User: The target is a bacterial HicB family antitoxin, from a toxin-antitoxin system.

Target sequence: MKDVMFYKDFIGSIHYSTEDEIFFGKIEGIDDLVSFEGSSVEELKASFHEAVEDYLELCKLNQKEPQKAYKGNFNIRISPELHKQAVREATVKGISLNQFVESAIKEKVSASKNN

Starting nanobody, numbered sequentially: DVQLVESGGGLVQPGGSLRLSCAASGRTDRIHTQGWFRQAPGKEREFIGAILIRAGEPYYAVSEKGRFTISRDNSKNTLYLQMNSLRPEDTAVYYCAASRPRIFAGSGDAVDYWGQGTLVTVSS

Reply: Every structure and binding outcome here is predicted rather than measured.

User: What happens with H32R, S99T and R102H in the nanobody?

Reply: The trio is predicted to be tolerated, with no real gain, so the parent sequence stays. The starting nanobody has no reliable placement on the target. In this variant, CDR3's His102 pairs backbones with target Ser35, hydrogen-bonds to Ser47 and rests against Phe36, Glu50 and Ala51. Binder Arg32 only grazes target Glu37, and binder Thr99 makes no lasting contact.

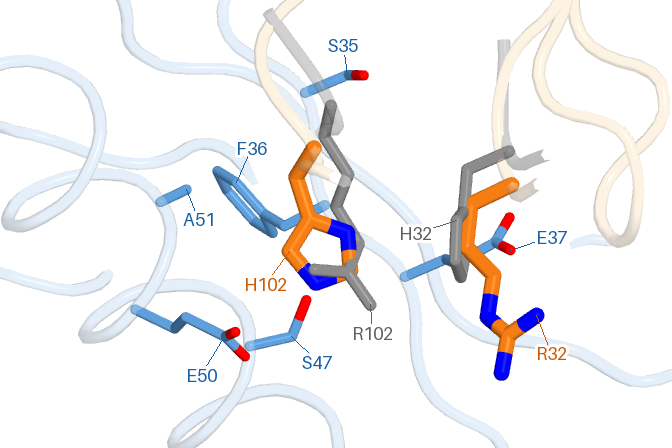
R102H and H32R near target Ser35, Glu37, Ser47 and Glu50, with old side chains gray, new ones orange and target residues blue. The close-ups each come from a single predicted structure, whose polar contacts are dashed; a bond that most other predictions lack is treated as absent in the text.

User: What about A105Q, in CDR3?

Reply: It is computed to be neutral and is not kept. With either alanine or the longer, polar glutamine, the binder's position is too uncertain to assign contacts.

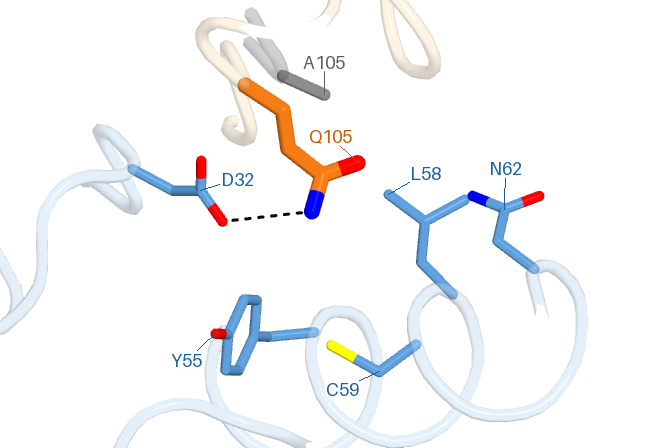
A105Q with target Asp32, Tyr55, Leu58 and Asn62.

User: And G106Y, next door?

Reply: This swap is predicted to be tolerated but no better, leaving the parent sequence unchanged. An aromatic ring in place of glycine does not settle this nanobody onto the target.

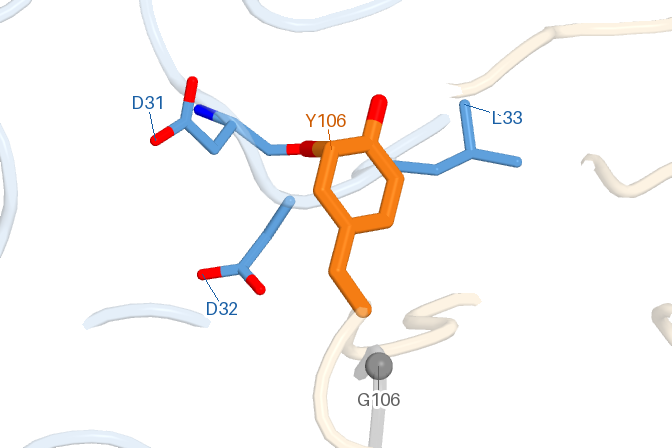
G106Y with target Asp31, Asp32 and Leu33.

User: How do E57M and I103H fare together?

Reply: The pair is computed to be unfavorable and is dropped. CDR2 loses a negative charge and CDR3 a hydrophobic side chain, but neither version has a dependable interface to explain the decline.

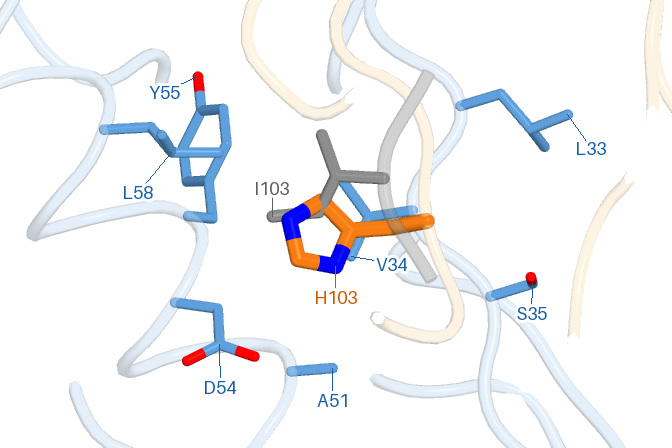
I103H among target Val34, Asp54, Tyr55 and Leu58.

User: What does T33I do in CDR1?

Reply: Its predicted effect is neutral, so threonine stays. The binder's new isoleucine lies against target Leu33, a reasonable hydrophobic match that brings no overall gain over the poorly placed parent sequence.

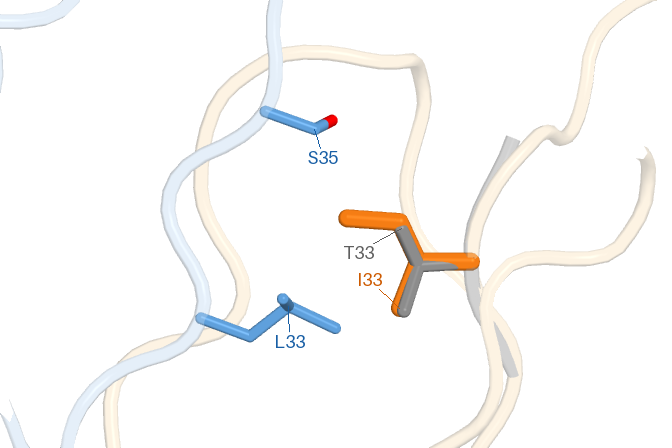
T33I near target Leu33 and Ser35, with the old binder laid onto the new pose.

User: And A55E with F104R?

Reply: That variant is predicted to be damaging and is set aside. Nonpolar residues in CDR2 and CDR3 become charged, but with placement uncertain before and after, contacts offer no explanation.

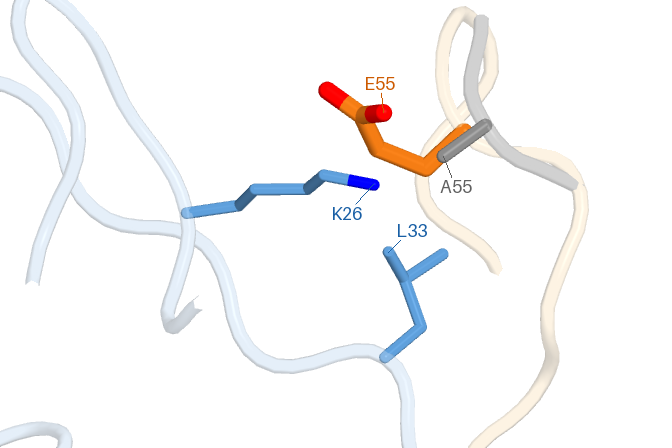
A55E near target Lys26 and Leu33, with the old binder laid onto the new pose.

User: What about R102H with A105N?

Reply: This combination is computed to be favorable and becomes the parent sequence. The previously unsettled CDR3 now has a defined site. Its His102 pairs backbones with target Ser35, as neighboring strands do, and fits against Ser47, Glu50, Ala51 and Asp54 on a target helix. Binder Asn105 leans on target Asp32. R102H brought no gain with its earlier partners, so neither swap can take sole credit.

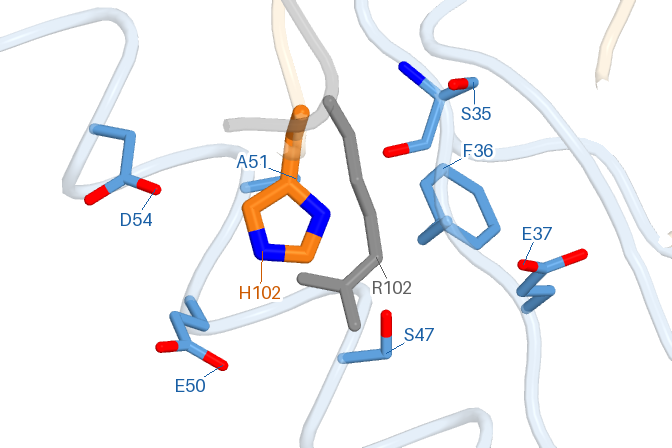
R102H with target Ser35, Ser47, Glu50, Ala51 and Asp54.

User: From there, how do H102K and D109H do?

Reply: They are predicted to be damaging, and neither is kept. In the parent sequence, His102 spans the target's strand and helix, while binder Asp109 hydrogen-bonds to target Asn62. With both CDR3 residues replaced, the nanobody no longer docks reliably, and either swap could be responsible.

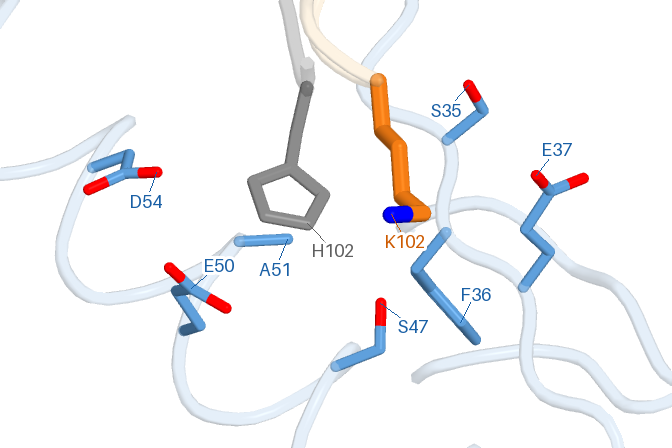
H102K with target Ser35, Ser47, Glu50 and Asp54.

User: And Y59T, in CDR2?

Reply: Threonine is computed to be unfavorable, so tyrosine stays. Binder Tyr59 lies against target Lys26 and Leu33, and without it the placement becomes uncertain. Threonine is probably too short to cover the leucine and the lysine's hydrocarbon stem.

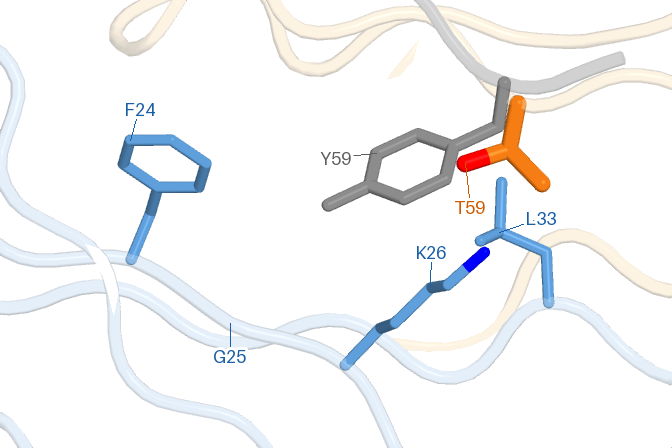
Y59T near target Phe24, Lys26 and Leu33.

User: What does G106Y do in the current parent sequence?

Reply: Here it is predicted to be strongly advantageous, and it is carried forward. Binder Gly106 only brushes target Asp32, whereas tyrosine spreads over the target's Asp31, Asp32 and Leu33 loop and makes a backbone hydrogen bond to Asp32. Binder Asn105 gains a hydrogen bond to that aspartate too, though binder Asp109 loses its bond to target Asn62. The same swap was neutral earlier, which suggests that the ring helps only once CDR3 is seated.

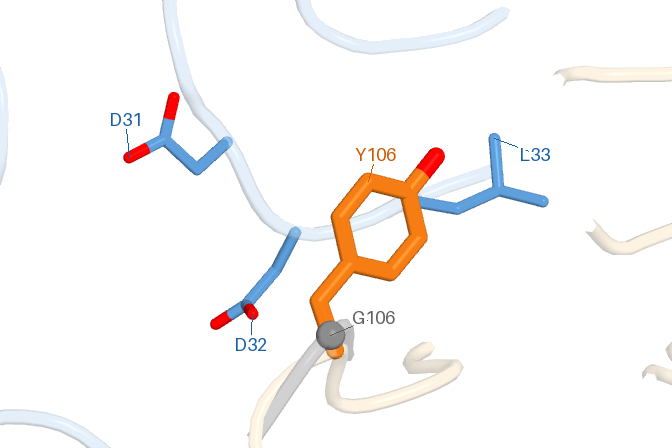
G106Y beside target Asp31, Asp32 and Leu33.

User: How about I53W and E57R, both in CDR2?

Reply: The variant is computed to be highly unfavorable and is discarded. Binder Ile53 has no stable contact, and tryptophan merely skims target Glu37. Binder position 57 touches target Phe24 either way. Elsewhere, binder Ala55 gains a backbone hydrogen bond to Glu37, but binder Arg54 loses its salt bridge there, and CDR3's Asn105 and Tyr106 lose contacts with target Asp32. The larger side chains may shift the whole interface.

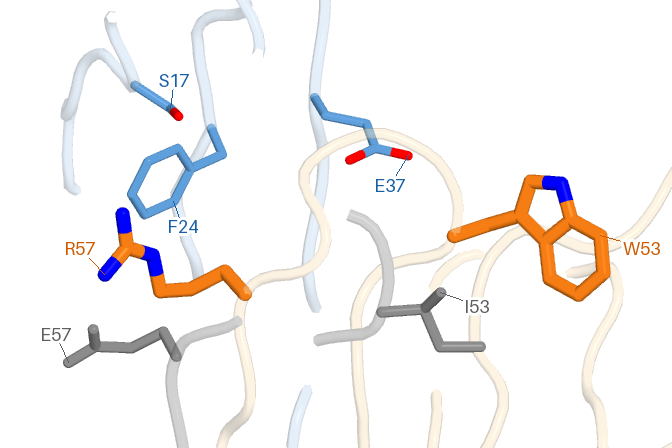
E57R and I53W with target Ser17, Phe24 and Glu37.

User: And E57R with D29S?

Reply: This pairing is predicted to be severely damaging, so the parent sequence stands. Binder position 29 stays out of steady contact, and 57 stays on target Phe24. Binder His102 gains a backbone hydrogen bond to target Ser35, but binder His32 loses its hold on Ser35 and Glu37, and Asn105 its bond to target Asp32. The charge reversal is common to both setbacks, making it a suspect, though it is not tested alone.

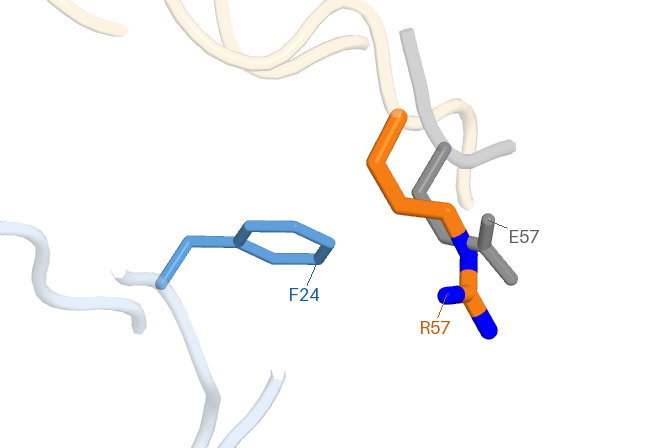
E57R beside target Phe24.

User: What comes of H32R, P58T and V111I?

Reply: Together they are computed to be favorable, and all three enter the parent sequence. In CDR1, His32 hydrogen-bonds to target Ser35 and touches Glu37, and the longer, positive arginine trades those contacts for a salt bridge with Glu37. Binder positions 58 and 111 have no persistent contact before or after. The salt bridge is a plausible cause, but indirect help from the other swaps cannot be excluded.

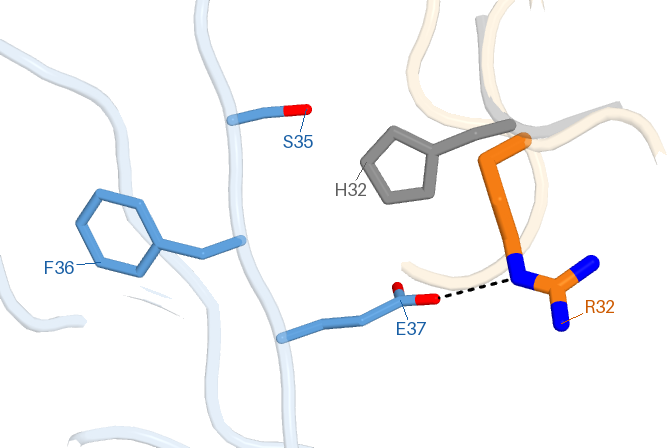
H32R with target Ser35, Phe36 and Glu37.

User: What about R54K, E57M and H102F?

Reply: That set is predicted to be very damaging and is not adopted. Binder Lys54 keeps arginine's charge and its contact with target Ile22, yet loses the Glu37 salt bridge. Binder Met57 still meets target Phe24. Binder Phe102 retains backbone pairing with target Ser35 and touches Phe36, but gives up Ala51 and the hydrogen bond to Glu50. The lost polar interactions may both matter.

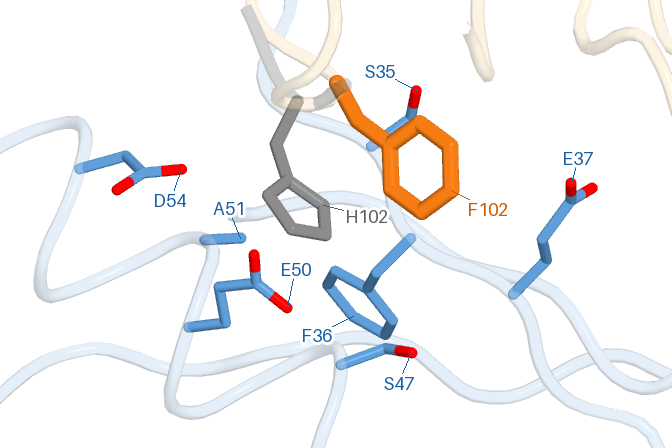
H102F with target Ser35, Phe36, Ser47 and Glu50.

User: And H102L alone?

Reply: Leucine is computed to be strongly unfavorable, so histidine remains. Backbone pairing with target Ser35 survives, but the contacts with Ser47, Glu50 and Ala51 disappear, including the Glu50 hydrogen bond. Holding the strand is apparently not enough, and leucine has no polar group to offer the helix.

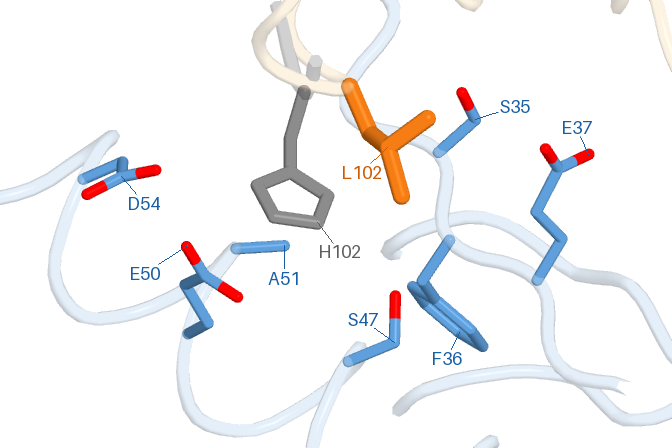
H102L with target Ser35, Ser47, Glu50 and Ala51.

User: How do R54N and A55T fare in CDR2?

Reply: They are predicted to be heavily damaging and are left out. Binder Asn54 replaces the salt bridge to target Glu37 with a hydrogen bond and no longer reaches Ile22. Binder Thr55 sits on target Phe24, as alanine does. Losing arginine's charge and length is the likelier cause, although the swaps are not separated.

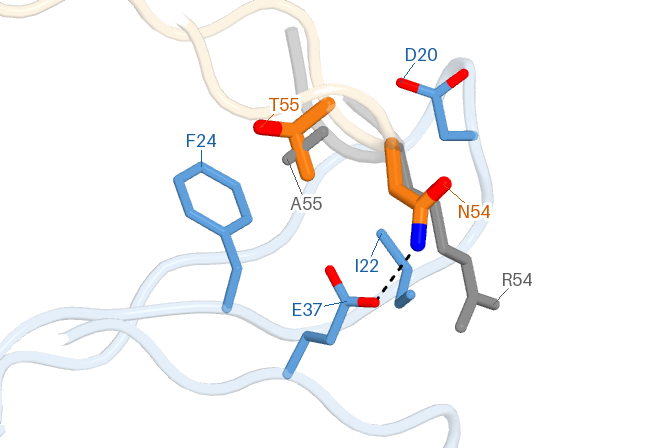
R54N and A55T with target Asp20, Ile22, Phe24 and Glu37.

User: What does H102Y do?

Reply: It is computed to be highly unfavorable, and the parent sequence is retained. Like histidine, tyrosine pairs backbones with target Ser35, contacts Ser47, Glu50 and Ala51, and hydrogen-bonds to Glu50. It adds target Asp54 but loses histidine's additional bond to the Ser35 backbone. Such similar contacts do not fully explain so large a drop. Perhaps histidine's compact ring fits better between strand and helix while bonding to both.

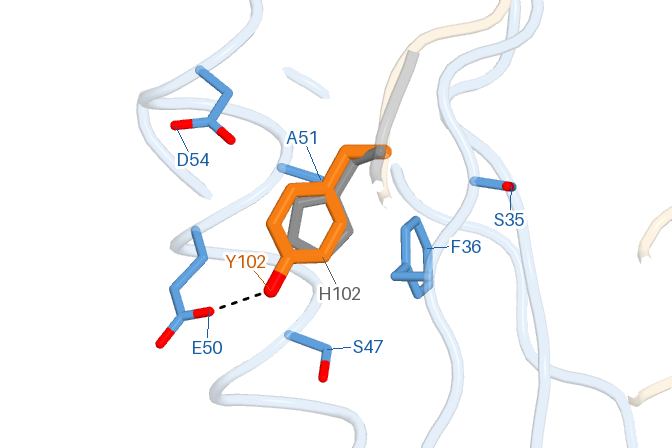
H102Y with target Ser35, Ser47, Glu50, Ala51 and Asp54.

User: And A50L, R54N and I103K together?

Reply: This variant is predicted to be severely damaging and is not kept. In CDR2, Leu50 meets target Leu33 more fully than alanine, while Asn54 again forfeits the salt bridge to target Glu37. In CDR3, Lys103 forms a salt bridge with target Asp54 but abandons isoleucine's contacts with Val34, Tyr55 and Leu58. Binder His102 and Phe104 lose their backbone pairing with target Ser35 and Leu33, although binder Asp109 regains its bond to target Asn62. A charge in that largely hydrophobic patch may pull CDR3 out of line, but the other swaps could contribute.

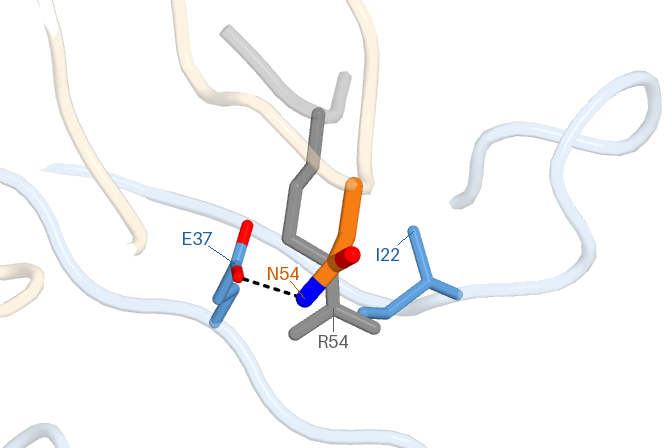
R54N with target Ile22 and Glu37.

User: Which design is best overall?

Reply: It is the parent sequence carrying H32R, P58T, R102H, A105N, G106Y and V111I. It is computed to be far more favorable than the start, with a confidently predicted interface.

Final sequence: DVQLVESGGGLVQPGGSLRLSCAASGRTDRIRTQGWFRQAPGKEREFIGAILIRAGETYYAVSEKGRFTISRDNSKNTLYLQMNSLRPEDTAVYYCAASRPHIFNYSGDAIDYWGQGTLVTVSS

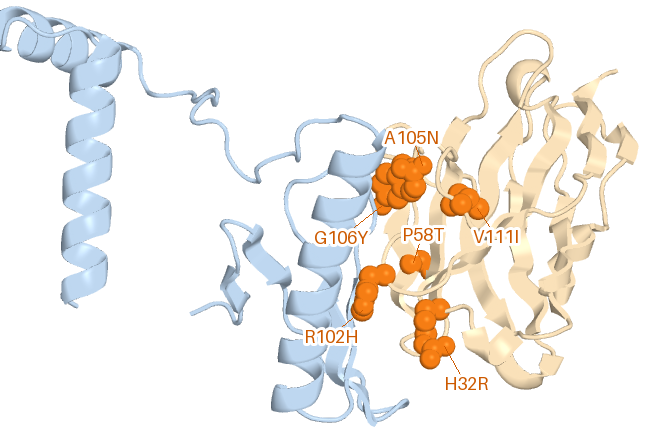
The whole final complex, with the target pale blue, the binder pale orange and side chains that differ from the start as orange spheres.

User: What does this target want from a binder?

Reply: The predictions favor a CDR3 that runs alongside the target backbone, with binder His102 pairing with Ser35 and Phe104 with Leu33. At 102 they prefer histidine, whose small polar ring also reaches Glu50 on the target helix. Hydrophobic binder Ile103 covers target Val34, Tyr55 and Leu58, with binder Ala110 also touching that leucine. Once CDR3 is seated, a polar Asn105 and an aromatic Tyr106 engage the target loop around Asp32, and that tyrosine is the clearest gain from a single swap.

Outside CDR3, the favored design has arginines at binder positions 32 and 54, both forming salt bridges with target Glu37. It keeps the broad ring of Tyr59 against target Lys26 and Leu33, and binder Ala55 and Glu57 against target Phe24.

The predictions disfavor leucine or tyrosine at binder position 102 and threonine at 59. With less certainty, because these swaps come only in combinations, they also argue against lysine or phenylalanine at 102, replacing Arg54 or Glu57, and putting polar or charged side chains at 103 and 104. Although the target site is rich in acidic residues, added positive charge appears to help only where it reaches a partner without disturbing the backbone pairing and hydrophobic contacts.